The target is tryptophanase from Mycobacteriaceae, possibly a single domain of it: MVEPSSISDEDMAWLLVDAVNSCLTGYERTVIFVELGCGESYLVIKRILTALLSTRTPLPVAILSKLTGWLNGYAGSPEEPQLRMMLASLRLEQFATV

The starting antibody Fv, with heavy and light chains each numbered sequentially: VH: QVQLQESGPGLVKPSETLSLTCTVSGGSISSRGYSSGWIRQPPGKGLEWIGSIYAFEITIYNPSLKSRVTISVDTSKNQFSLKMNSMTAADTAVYYCARSDHKGKYHRHTRRRGALYYWGQGTLVTVSS VL: QSALTQPPSVSGAPGQRVAISCTGSSANTGDDYVVHWYQQLPRTAPKLLIYGNDKRPSGVPDRFSGSQSGTSASLVITGLQPEDEADYFCQSFEKSNFALVFGTGTKVTVL

Predicted structure:
């Protein structure tokens, strides 16, 4: 069995954008919204996750749960190993800030 | 079933400002993840992108036109607009509004987007004294 | 460079195959070189014909196909029909400045 509802790239990207909205400035803000408007939501997701990891910024548990569901859509893909490493690292940041 | 309709004057005098409006129906201009833009086509010639507007009113313009172009959005009227200053005879063209669509897009393959799925019918703007 | 070069015209008899090239700059190569195609019938707005190099929107006949290799993209029409007589434009998205770039356009004539 194994068909958890997966969230689309677009929906996941906007959840992340909403969560980091106050941190989006200048050129990075322009890149993100242009990429969203061009249908490059996967790039936006990776961009935001990479930034959160580099700044060691925790995400709300609810967002981490949605990322887990989103990642299920990448099962078996070449991107999956990197995405799992990123998610594991974000979860460690969540635990460290308790 | 998104539909776009251009409106505005068909005749503009040299040095004056063109003002066009694109009305969106069958969808919201404030829907997230769309891009909206303006394209023109001089009679018998090719297509030239003028500029696009994105979420939070982020605008990108064709570098050759950016000094005299402004694109804006009015969410209360479900419209986006084009202003172009200092019109000359070289600006005579059919002006189109257009929007992207991401329906049915794949996650990583969406980096192949920027396609203009919806087009208005076009409006001829003639610059003449 | 962001110019997209197309042949000015191509022609073919009904039932034949025609191909239209679209050549871009090296700034858009490999996975970043994504080309869309538009059909413009006389006195009408352009209509999206192929997106993402090779995908057809609903309602576009399968005799239209697209491909991309290196800095070049191609639109192929097989089984050419009289209603295919139109102008065809390629278009790309320039990543460096977010510009939409159209090709020079190709008139297809059905003999």

All structures and binding effects here are computed, and would need confirming by experiment.

The first variant is heavy R32→V + T110→W + R111→K. In CDR-H1, R32 packs on target W14 and forms a salt bridge with D18, while in CDR-H3, T110 hydrogen-bonds to the backbone of target G39 and the R111 backbone to E40. Predicted affinity falls steeply. No reliable pose emerges, so the blame cannot be divided, and the starting design remains the running best.

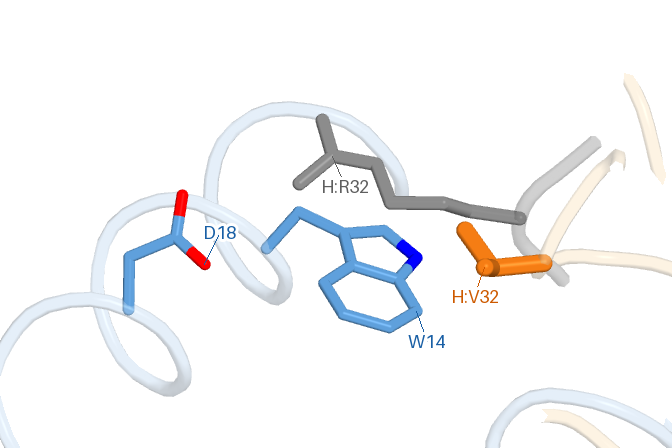
Heavy R32→V near target W14 and D18, with the old side chain gray, the new one orange and target residues blue. Only one of the repeated predictions is pictured each time, with dashes for its possible hydrogen bonds; a bond that most other predictions lack is treated as absent in the text.

Heavy R32→F changes only the arginine that meets target W14 and D18. This variant is predicted to bind worse and is dropped. Phenylalanine still lies against W14 but cannot pair with D18, and heavy R112 and R113 lose their contacts with target E40 and C38. An aromatic ring seems a poor substitute for the long, charged side chain.

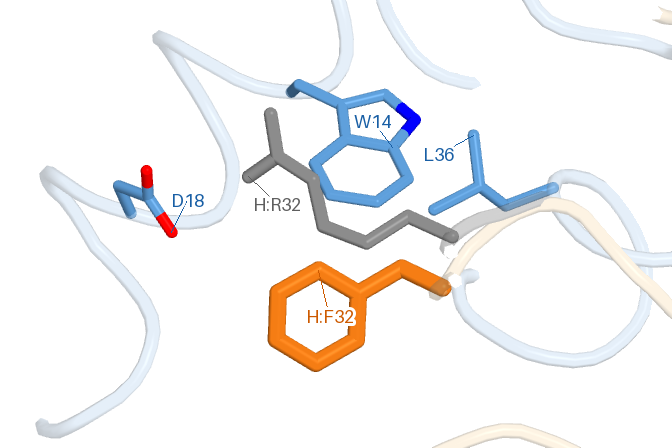
Heavy R32→F with target W14, D18 and L36.

Heavy R112→G removes a CDR-H3 side chain from a residue whose backbone hydrogen-bonds to target E40. The variant outperforms the starting design in silico and becomes the running best. Glycine only grazes E40, so no new contact explains the gain. Its flexibility may let the loop settle more comfortably.

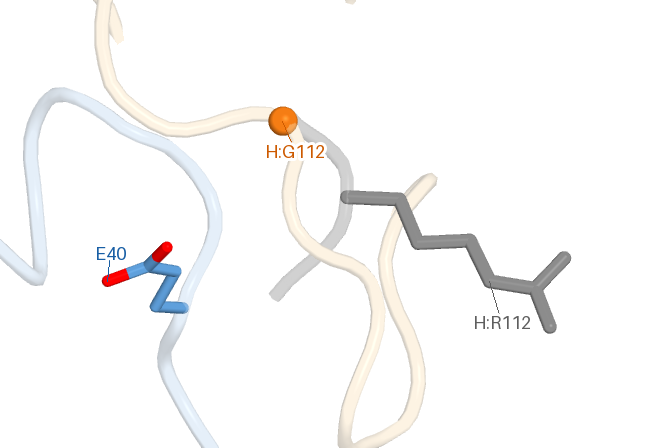
Heavy R112→G beside target E40.

Heavy H102→N + R108→W + H109→Y alters CDR-H3 further. In the running best, H102 has no stable contact, R108 packs on target Y42 and forms a salt bridge with E79, and H109 just brushes E79. Predicted affinity rises, and all three substitutions are carried forward.

N102 hydrogen-bonds to the backbone of target G37 and packs on C38 and G39. W108 spreads over E40, Y42 and L43, Y109 hydrogen-bonds to E79, and heavy H107 gains a bond to the C38 backbone. The broad indole suits a partly hydrophobic patch while tyrosine gives E79 a new partner, though none of the three can be credited alone.

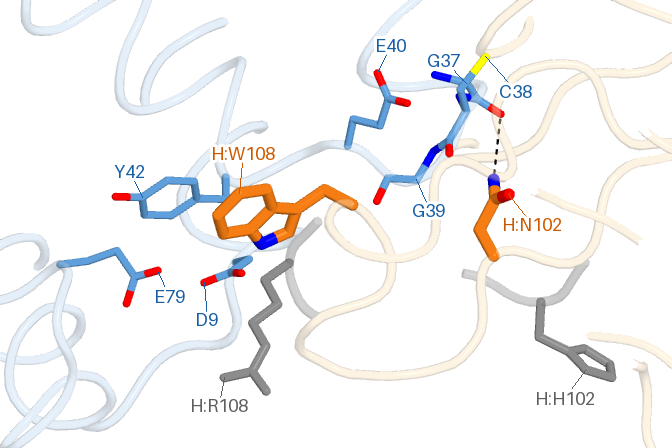
Heavy R108→W and H102→N, the old binder overlaid on the new pose, with target D9, G37 to E40, Y42 and E79.

Heavy D101→L replaces a CDR-H3 aspartate that has no lasting contact with the target. By the model, the variant is much less likely to bind, and it is discarded. Leucine makes no stable contact either, and the small changes elsewhere hardly explain such a loss. The aspartate may support the loop's own shape.

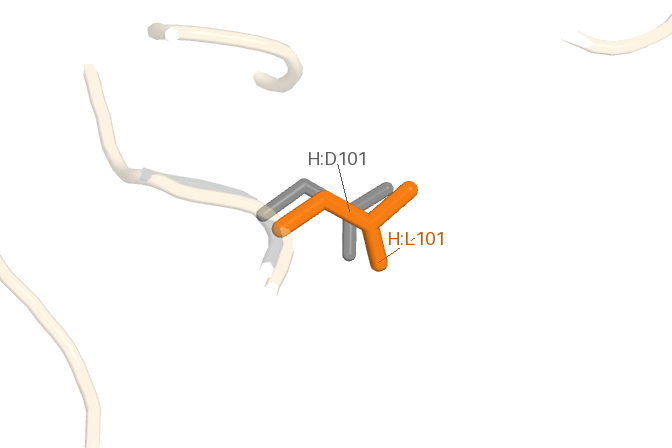
Heavy D101→L, with no target residue near enough to draw.

The next variant combines heavy D101→L + Y109→H with light F98→L. D101 has no steady partner, Y109 bonds to target E79, and F98 in CDR-L3 rests on Y27, T30, V31 and V34. It scores far below the running best in silico. H109 loses the E79 bond, and the smaller L98 keeps only Y27. Both losses look unfavorable, but D101→L is already very costly alone, so their share is unknown.

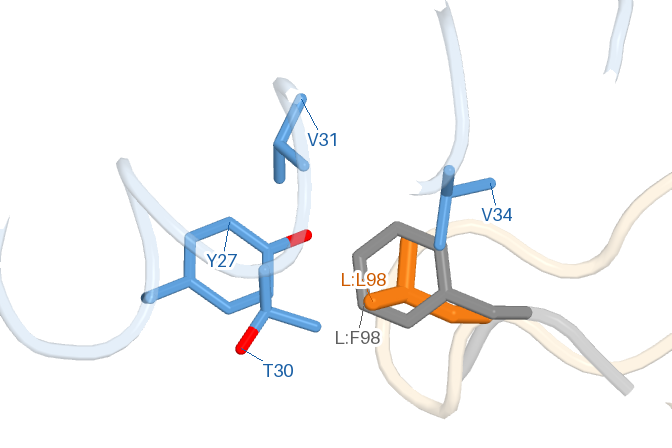
Light F98→L with target Y27, T30, V31 and V34.

Heavy R32→M revisits the arginine, which in the running best packs on target W14 without the D18 salt bridge. The variant is predicted to bind worse. Methionine keeps the W14 contact, but the pose shifts: heavy S31 loses its hydrogen bond to target E10, and heavy A55 leaves W14 and L36. Since phenylalanine also falls short, covering W14 seems insufficient, and arginine's charge or reach may matter even without a steady salt bridge.

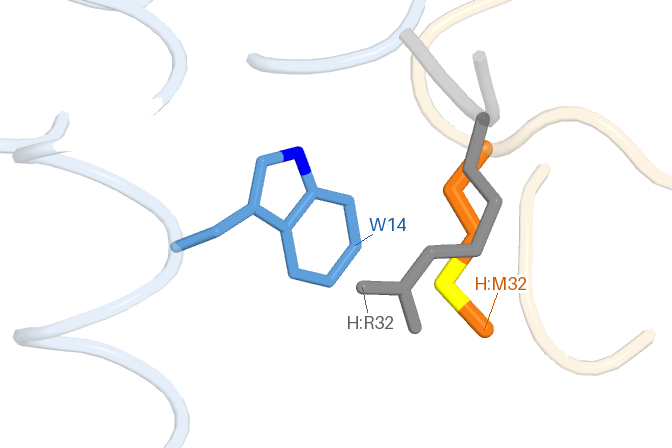
Heavy R32→M against target W14.

In heavy F56→E + G104→S + Y109→H, neither F56 in CDR-H2 nor G104 in CDR-H3 has a stable contact in the running best, whereas Y109 bonds to target E79. The combination underperforms in silico. None of the new residues holds onto the target, and heavy H107 loses its bond to the C38 backbone. Giving up the E79 bond is a plausible cause, though it is not isolated.

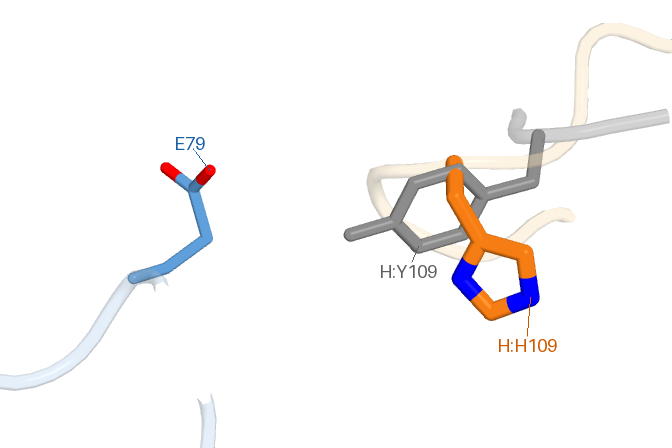
Heavy Y109→H near target E79.

Heavy I58→V + G104→S + W108→R involves I58, a CDR-H2 residue lying on target T30 and F33, the noncontacting G104, and W108, which covers E40, Y42 and L43. Predicted affinity is about unchanged, and the running best stays. Valine keeps isoleucine's partners, S104 makes no stable contact, and R108 packs on Y42 and regains the E79 salt bridge. Position 108 may be able to trade broad packing for charge pairing, although offsetting effects are possible.

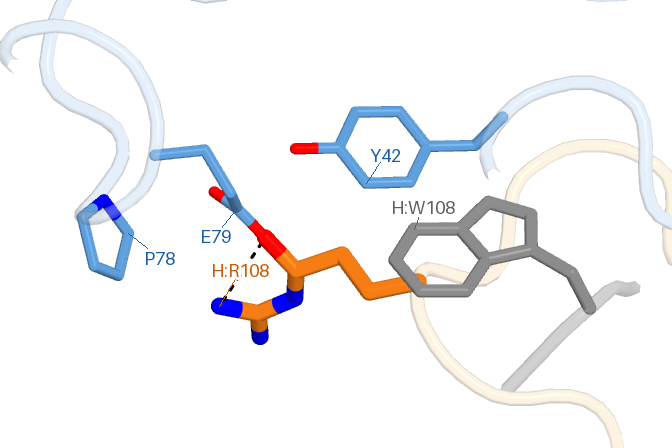
Heavy W108→R, the old binder overlaid on the new pose, with target Y42, P78 and E79.

Heavy Y34→W enlarges a CDR-H1 residue that only skims target L36 and G37. Predicted affinity drops sharply. Tryptophan merely brushes G37, and heavy H107 loses its bond to the C38 backbone. That seems too little to explain the drop, so the larger ring may disturb packing among the antibody's loops.

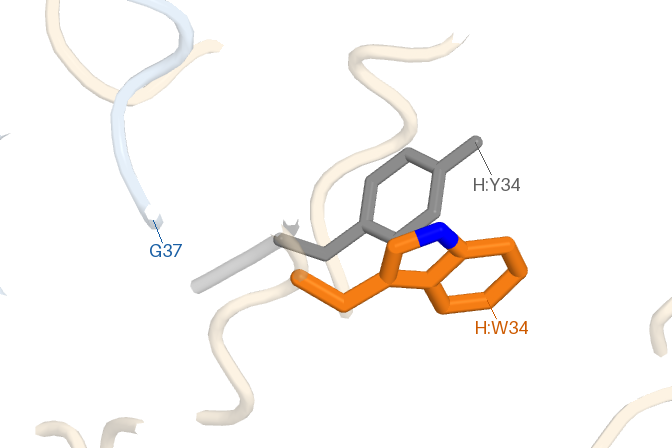
Heavy Y34→W near target G37.

Heavy A55→V adds bulk in CDR-H2, where alanine nestles against target W14 and L36. The model rates this variant far less likely to bind. Valine keeps those partners and adds F33, but heavy S31, E57 and H107 lose contacts with target E10, R29 and C38, respectively. A branched side chain in a snug spot probably nudges its surroundings out of place, so extra contact need not mean a better fit.

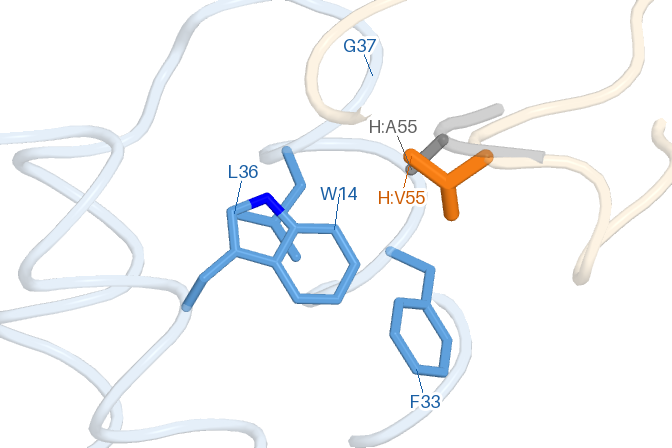
Heavy A55→V with target W14, F33, L36 and G37.

Heavy F56→E + G104→S + W108→R changes two residues without stable contacts, along with the tryptophan on target E40, Y42 and L43. It scores below the running best in silico. E56 and S104 find no steady partner, and this time R108 packs on Y74 with no E79 salt bridge. The other two substitutions are tolerated alongside heavy I58→V, which casts suspicion on F56→E. Glutamate may sit poorly near target F33, which F56 touches in the starting design, but no variant tests it alone.

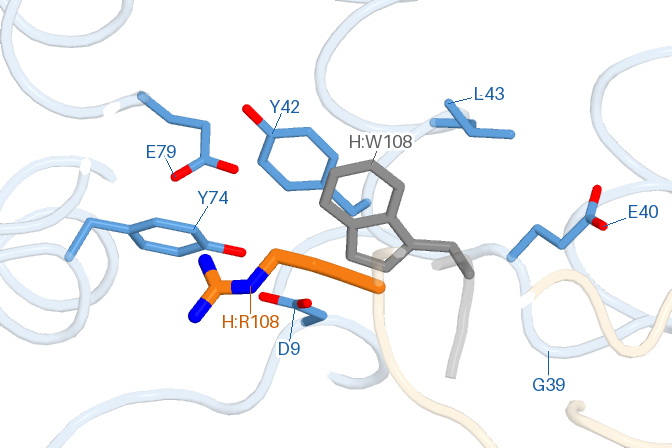
Heavy W108→R with target D9, G39, E40, Y42, L43, Y74 and E79.

Heavy Y34→L puts a smaller, aliphatic residue in place of the tyrosine that skims target L36 and G37. The variant is predicted to bind much worse. Leucine hardly reaches G37, and heavy N102 loses its bond to the G37 backbone, although heavy S35 gains one. With both larger and smaller replacements faring badly, tyrosine's particular shape or hydroxyl probably helps organize the loops here.

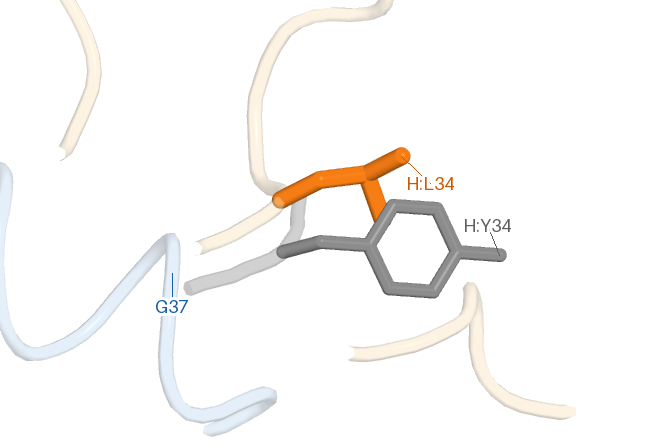
Heavy Y34→L near target G37.

In heavy I58→Q + S100→F + Y109→M, I58 starts on target T30 and F33, S100 in CDR-H3 grazes G37, and Y109 bonds to E79. The variant underperforms by a wide margin in silico. Q58 keeps its neighbors and F100 packs on C38, but M109 has no stable contact. The pose shifts, breaking the backbone-to-backbone bond between heavy S35 and target G37. Crowding by phenylalanine, a polar group against F33 and the lost E79 bond could each contribute.

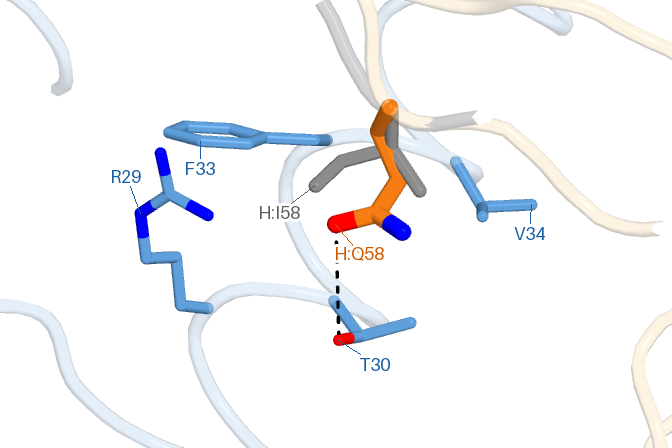
Heavy I58→Q with target R29, T30, F33 and V34.

Heavy K105→E reverses the charge of a CDR-H3 lysine that forms a salt bridge with target D9. Predicted affinity falls, and the substitution is rejected. Glutamate has no steady contact, and nearby heavy H107 lets go of target C38 and G39. The likely cause is that attraction to D9 has become repulsion.

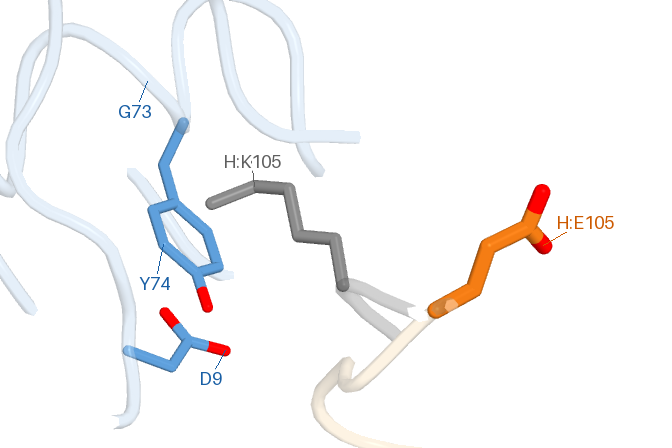
Heavy K105→E with target D9, G73 and Y74.

The overall best design carries heavy H102→N + R108→W + H109→Y + R112→G. It is predicted to bind far better than the starting design, with a confidently modelled interface.

Its sequence is: VH: QVQLQESGPGLVKPSETLSLTCTVSGGSISSRGYSSGWIRQPPGKGLEWIGSIYAFEITIYNPSLKSRVTISVDTSKNQFSLKMNSMTAADTAVYYCARSDNKGKYHWYTRGRGALYYWGQGTLVTVSS VL: QSALTQPPSVSGAPGQRVAISCTGSSANTGDDYVVHWYQQLPRTAPKLLIYGNDKRPSGVPDRFSGSQSGTSASLVITGLQPEDEADYFCQSFEKSNFALVFGTGTKVTVL

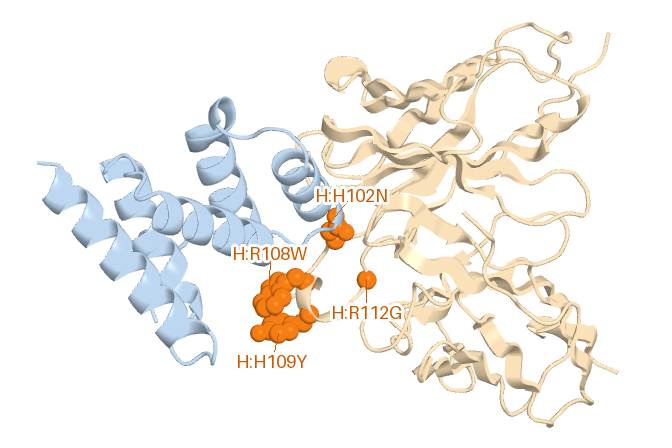
The final complex, with the target pale blue, the binder pale orange and side chains that differ from the start as orange spheres.

The predictions favor a binder that grips the target's G37 to E40 stretch with hydrogen bonds, here from heavy S35, N102 and H107, with glycine at heavy 112. Around that, they favor hydrophobic cover for the helix bearing Y27, T30, V31, F33 and V34, supplied by light F93 and F98 and heavy Y54 and I58, where valine also appears acceptable. Target W14 is best met, among the residues tried, by arginine at heavy 32 and a small alanine at heavy 55.

The charged surface calls for complementary partners: heavy K105 for target D9, heavy R113 for E35 and E40, and heavy E57 for R29, though only the lysine is tested directly. Near Y42 and E79, the model favors tryptophan at heavy 108, or arginine when it reaches E79, beside a hydrogen-bonding tyrosine at heavy 109.

The predictions argue against extra bulk at heavy 55, hydrophobic replacements at heavy 32, and an acid at heavy 105 or, less certainly, heavy 56. They also favor keeping heavy Y34 and D101, which make little or no contact with the target yet are very costly to replace.